# Designing a minibinder against a DNA polymerase I exonuclease domain

The target is the 5'-3' exonuclease domain of DNA polymerase I from Mycobacterium bovis: TPRQYPDFAALRGDPSDNLPGIPGVGEKTAAKWIAEYGSLRSLVDNVDAVRGKVGDALRANLASVVRNRELTDLVRDVPLAQTPDTLRLQPWDR

The starting design is a 79-residue minibinder: SPEEEKVFNILTKIHRTSSKKIKKEYVKELENEVKSPEKADIFFDSLVRRLRLTTEPEIVGIISEGFVLLLRIRKKLRQ

The site is mostly helical. Target V44, V47, L62, A63 and V66 form a hydrophobic patch, flanked by acidic D45, D48 and E70 and basic R59 and R67, with L89 and W92 in a nearby loop. The binder covers it with helices 3 and 4 and the loop between them. All structures and binding outcomes here are computed predictions, with no laboratory measurements behind them. Each design starts from the best so far, called the template.

## The central patch and its surroundings

Binder V48, on helix 3, grazes target V66 and E70. On helix 4, S64 hydrogen-bonds to the target backbone at A60, L62 and A63, and V68 rests on target V47 and R59. What happens with V48->I, S64->N and V68->I?

Predicted binding is stronger, and this design becomes the template. In a shifted pose, I48 sits against target V66 and E70, I68 meets target R59 and L62, and N64 bonds to the target backbone at R59, L62 and A63. The larger side chains may fill the interface better, though none can take the credit alone.

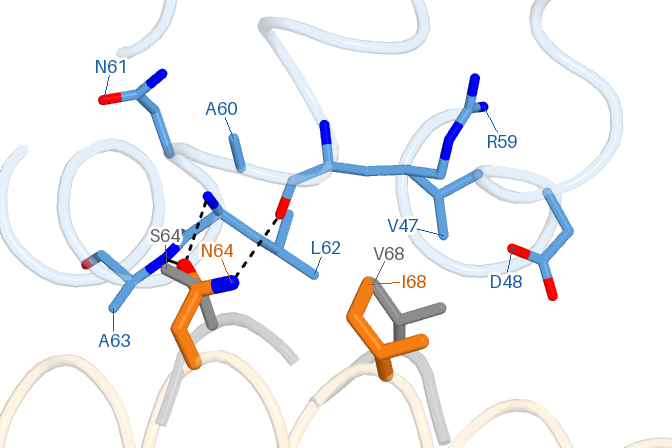
S64->N and V68->I are shown by target V47, R59, L62 and A63, with old side chains gray, new ones orange and target residues blue. Each close-up shows one of several predicted models, with close polar atoms joined by dashes; the text goes by what most predictions agree on, which may be fewer bonds.

Binder P2 on helix 1, and I62 and K75 on helix 4, have no lasting contact with the target. Do P2->S, I62->V and K75->R make a difference?

Predicted affinity rises, and all three are carried forward. Only R75 reaches the target, hydrogen-bonding to its N46 and the backbone of its D45. Arginine's broad array of hydrogen-bond donors is a plausible cause, although this replacement is not tested alone.

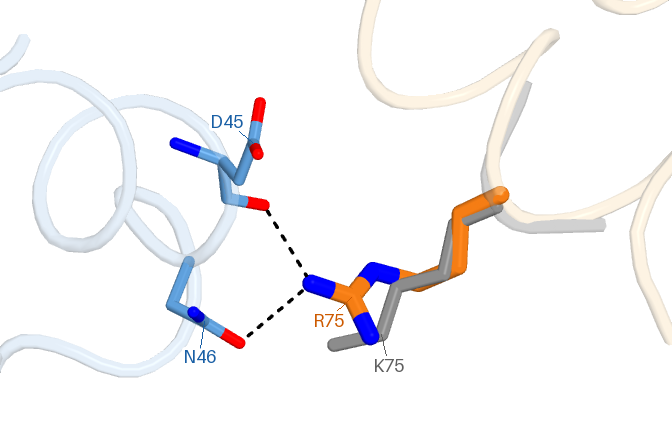
K75->R is shown with target D45 and N46.

On helix 3, binder D45 brushes target P91, while I48 now touches target V66, E70, P91 and W92. Binder N64 holds its bonds to the target backbone. How do D45->L, I48->S and N64->E fare?

Predicted binding is far weaker, so the template stays. No reliable pose emerges to show why. Serine may give up hydrophobic contact, and glutamate lacks the donor group that asparagine can offer to backbone carbonyls.

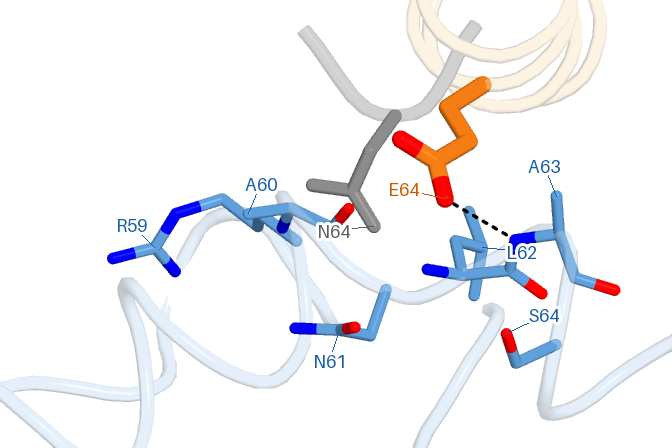
N64->E is shown along target residues R59 to S64.

Binder V7, on helix 1, makes no steady contact with the target. What does V7->A do?

It is predicted to be tolerated, with no clear gain, and is not kept. A7 also stays off the target, which probably explains the similar result, even though binder F44 picks up a contact with target V44.

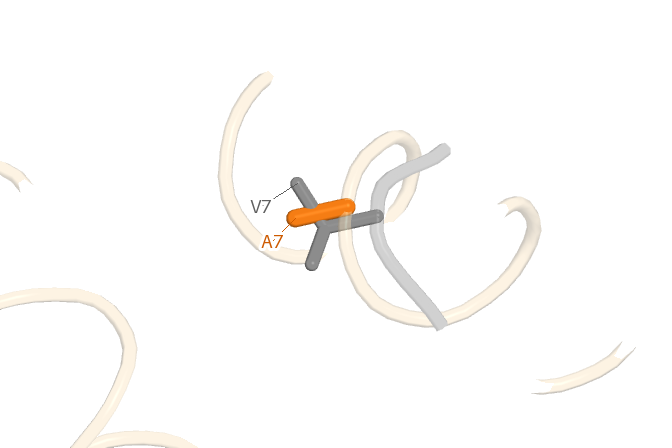
V7->A is shown, with no target residue close enough to draw.

Binder E4 lies off the interface on helix 1, I48 sits among target V66, E70, P91 and W92, and N64 bonds to the target backbone. What follows from E4->L, I48->L and N64->E?

The result is a large predicted loss, and the design is dropped. It has no dependable pose to inspect. Because leucine keeps binder position 48 hydrophobic, suspicion falls on the glutamate, although leucine's different shape could also matter.

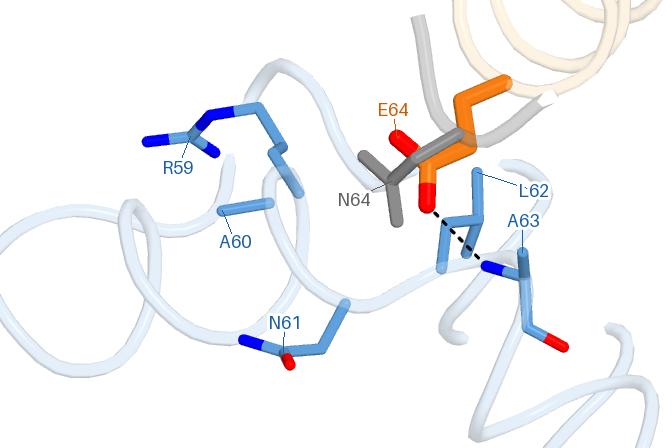
N64->E is shown beside target R59, A60, N61, L62 and A63.

Binder G61, on helix 4, has no regular target partner. What if G61->K accompanies I48->L and N64->E at those same two contact positions?

Predicted affinity falls sharply, again without a trustworthy pose, and the template is retained. Every design carrying E64 fares badly, suggesting that a negative charge suits this stretch of target backbone poorly. Each also changes binder I48, however, so the causes cannot be separated.

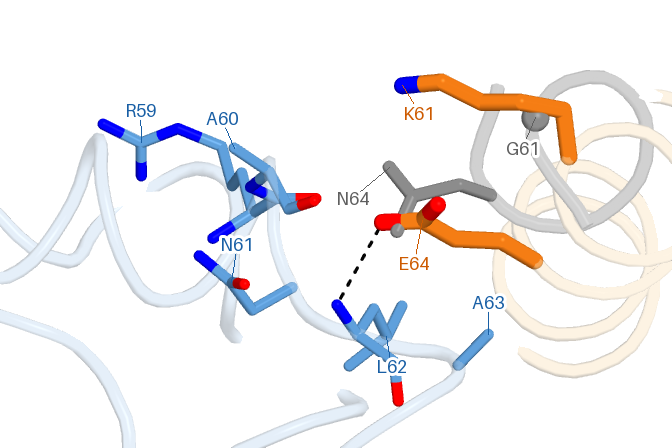
N64->E and G61->K are shown near target residues R59 to A63.

## The charged flanks and the loops

Binder F44 on helix 3 leans on target W92, the backbone of loop residue T54 hydrogen-bonds to target R67, and R72 on helix 4 forms a salt bridge with target D48. Where do F44->S, T54->D and R72->N lead?

Predicted binding is greatly reduced, and none is kept. The binder cannot be placed with confidence. Losing an aromatic contact and a charge pair could each contribute, as could the new charge in the loop.

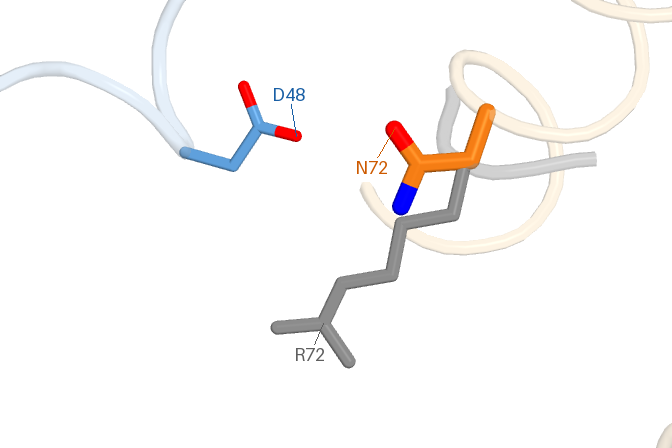
R72->N is shown with target D48.

Binder V60, early in helix 4, only skims target A63 and R67. What comes of V60->D?

This replacement is predicted to be advantageous and joins the template. D60 forms a salt bridge with target R67, which also gains a hydrogen bond to the backbone of binder L51 and a contact with binder T55. The carboxylate probably helps hold the arginine where these neighbors can engage it.

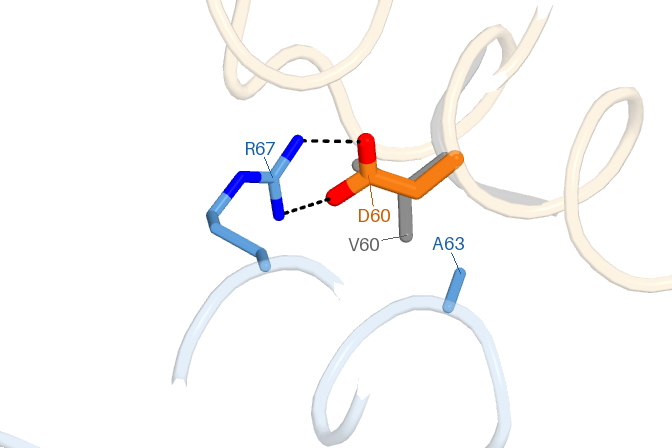
V60->D is shown with target A63 and R67.

Binder S36 sits in a loop with no stable target contact. How does an aspartate do here, as S36->D?

Predicted binding is essentially unchanged, and the template keeps serine. Some contacts shift elsewhere, but D36 finds no target partner, so its charge seems to have little to offer.

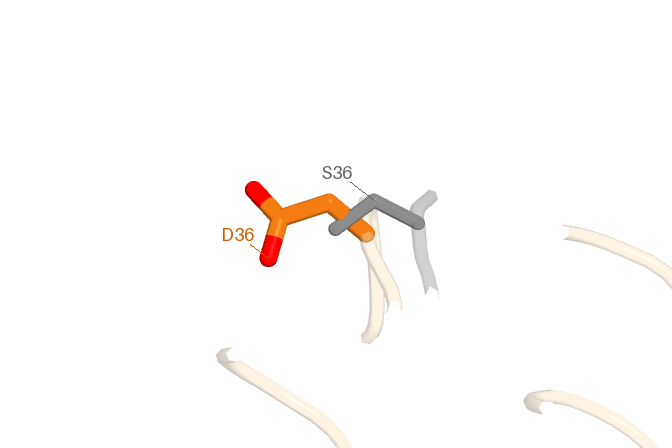
S36->D is shown, with no target residue within drawing range.

In the current template, binder R72 and R75 both form salt bridges with target D48, while binder D45 has no steady contact. What is the effect of D45->W, R72->N and R75->Y?

They are predicted to be severely damaging and are discarded. No credible pose remains, so the explanation is tentative: neutral asparagine and tyrosine cannot supply the positive charge that target D48 paired with. The bulky tryptophan may also play a part.

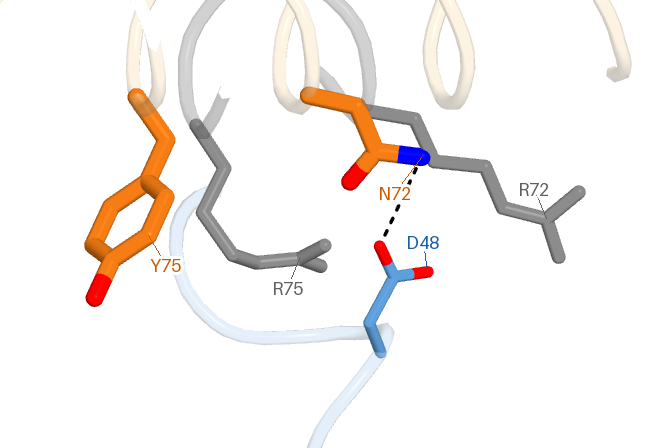
R72->N and R75->Y are shown beside target D48.

## Along helix 4 and its neighbors

Binder N64 lies against target L62 and A63 and hydrogen-bonds to their backbone and that of R59. What does N64->V do on its own?

Predicted binding is much weaker, so asparagine stays. V64 still touches target L62 and A63, but the hydrogen bonds vanish, and some contacts of binder I48, L51 and F67 are lost. Filling this space is apparently not enough, since valine covers polar backbone groups without bonding to them.

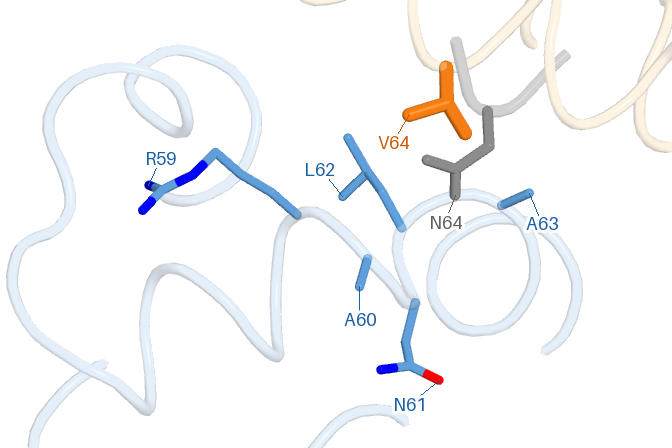
N64->V is shown against target residues R59 to A63.

Binder I48 contacts target V66, E70 and W92, D60 pairs with target R67, and F67 covers target L62, A63 and V66. How does a design with I48->V, D60->V and F67->M compare?

Predicted binding is about the same, and the template stands. V48 loses target W92, V60 loses the salt bridge, and M67 keeps target A63 and V66, while binder I68 takes up target L62. The contacts do not fully explain this, given the earlier predicted gain from D60. Flexible, hydrophobic methionine may compensate, but its effect is not isolated.

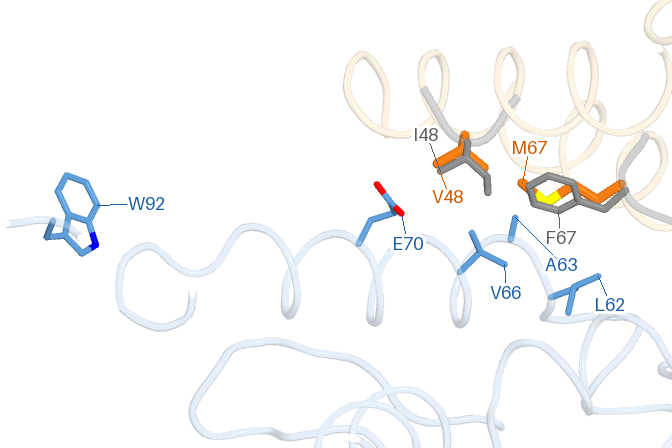
F67->M and I48->V are shown with target L62, A63, V66, E70 and W92.

Near the end of helix 4, binder R74 makes a salt bridge with target D45. What happens with R74->L?

Predicted affinity falls steeply, and arginine is retained. L74 makes no lasting target contact, and binder I48, L51 and F67 each give up a partner. The salt bridge likely anchors this end of the helix and helps keep the central patch seated.

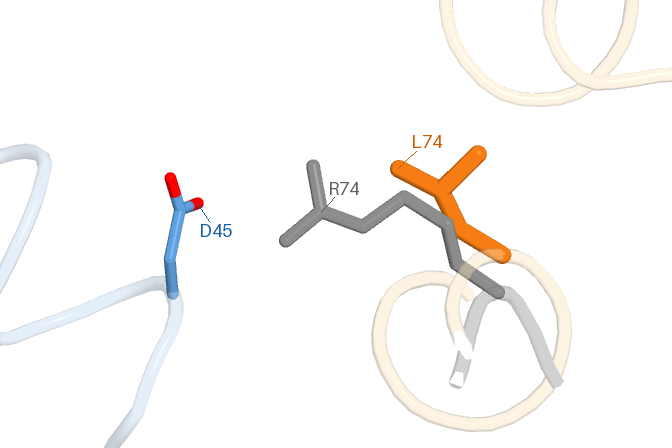
R74->L is shown with target D45.

Binder N64 still bonds to the target backbone at R59, L62 and A63. What if N64->G removes its side chain altogether?

Predicted binding is reduced, and the design is set aside. G64 makes only glancing contact with target L62 and A63, without the hydrogen bonds. The loss is milder than with valine, perhaps because glycine puts no branched, nonpolar group against the backbone.

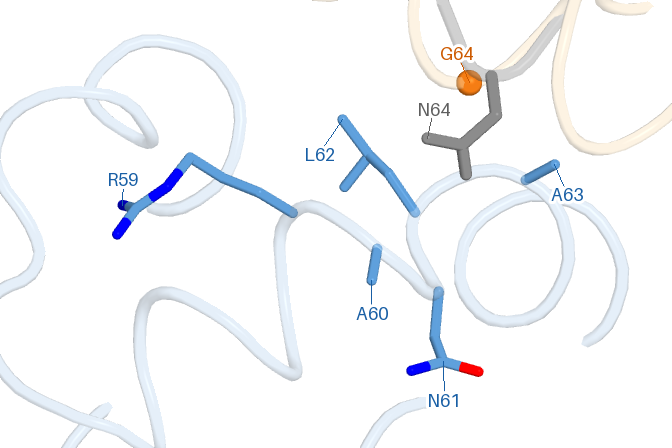
N64->G is shown next to target residues R59 to A63.

Binder L71 rests on target V44, whereas binder D45 on helix 3 and I59 on helix 4 lack steady target partners. What do D45->E, I59->E and L71->A bring?

They bring a predicted loss and are not adopted. A71 touches target D45 instead of V44, binder E45 just reaches target R41, and E59 stays out of contact. Alanine is probably too short to cover V44, though the other replacements may contribute.

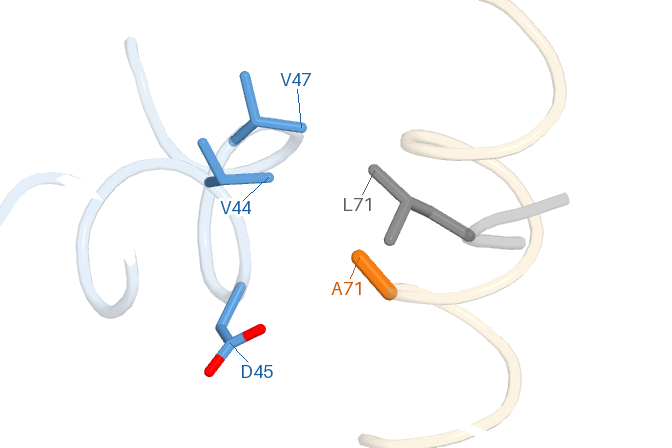
L71->A is shown with target V44, D45 and V47.

Binder F44 now touches target V44, the T54 backbone bonds to target R67, and F67 lies over target L62, A63 and V66. How do F44->I, T54->Y and F67->Y turn out?

Predicted binding is far weaker, and the template is kept. The pose shifts: I44 leaves the target, Y67 moves onto target V44, V47 and L62, and binder I48 loses target V66, E70 and W92. Y54 keeps its backbone bond and adds a hydrogen bond to target R88. The Y67 hydroxyl may fit the hydrophobic patch poorly, but any of the three could drive the shift.

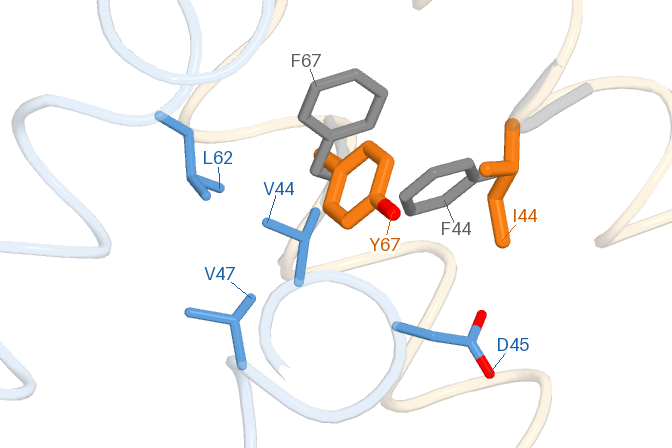
F67->Y and F44->I are shown near target V44, D45, V47 and L62, with the old binder laid onto the new pose.

## The whole interface

The best design carries P2->S, V48->I, V60->D, I62->V, S64->N, V68->I and K75->R. Its predicted binding is far stronger than that of the starting design, and its interface is modelled with confidence.

Its sequence is: SSEEEKVFNILTKIHRTSSKKIKKEYVKELENEVKSPEKADIFFDSLIRRLRLTTEPEIDGVINEGFILLLRIRRKLRQ

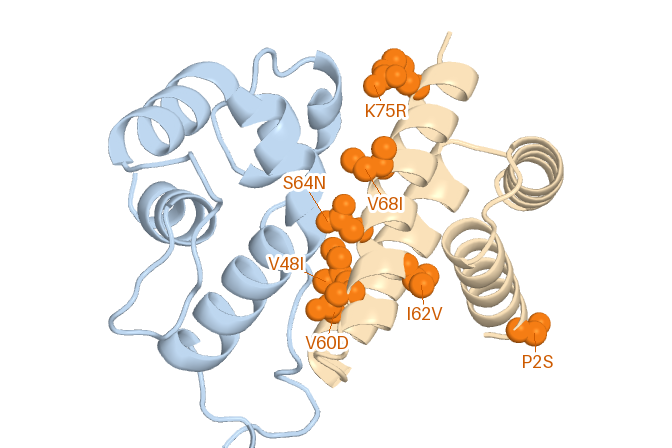
The final complex is shown with the target pale blue, the binder pale orange and side chains that differ from the start as orange spheres.

The predictions most clearly favor two binder features: a neutral hydrogen-bonding side chain at 64, best met here by asparagine, and arginine at 74 to pair with target D45. Around these, they favor hydrophobic side chains at binder positions 44, 48, 51, 67, 68 and 71, covering the patch from target V44 to V66. Valine at 48 and methionine at 67 appear tolerated in the one combination tried.

On the flanks, the predictions favor complementary charges: binder R72 and R75 facing target D48, and binder D60 facing target R67, a helpful but apparently dispensable pair. Binder R52 also pairs with target E70, though neither it nor L51 is varied.

The predictions argue against valine, glycine and probably glutamate at binder position 64, and against leucine at 74. With less certainty, because those replacements come in groups, they also discourage removing the charges at 72 and 75, shrinking F44 or L71, and placing tyrosine at 67.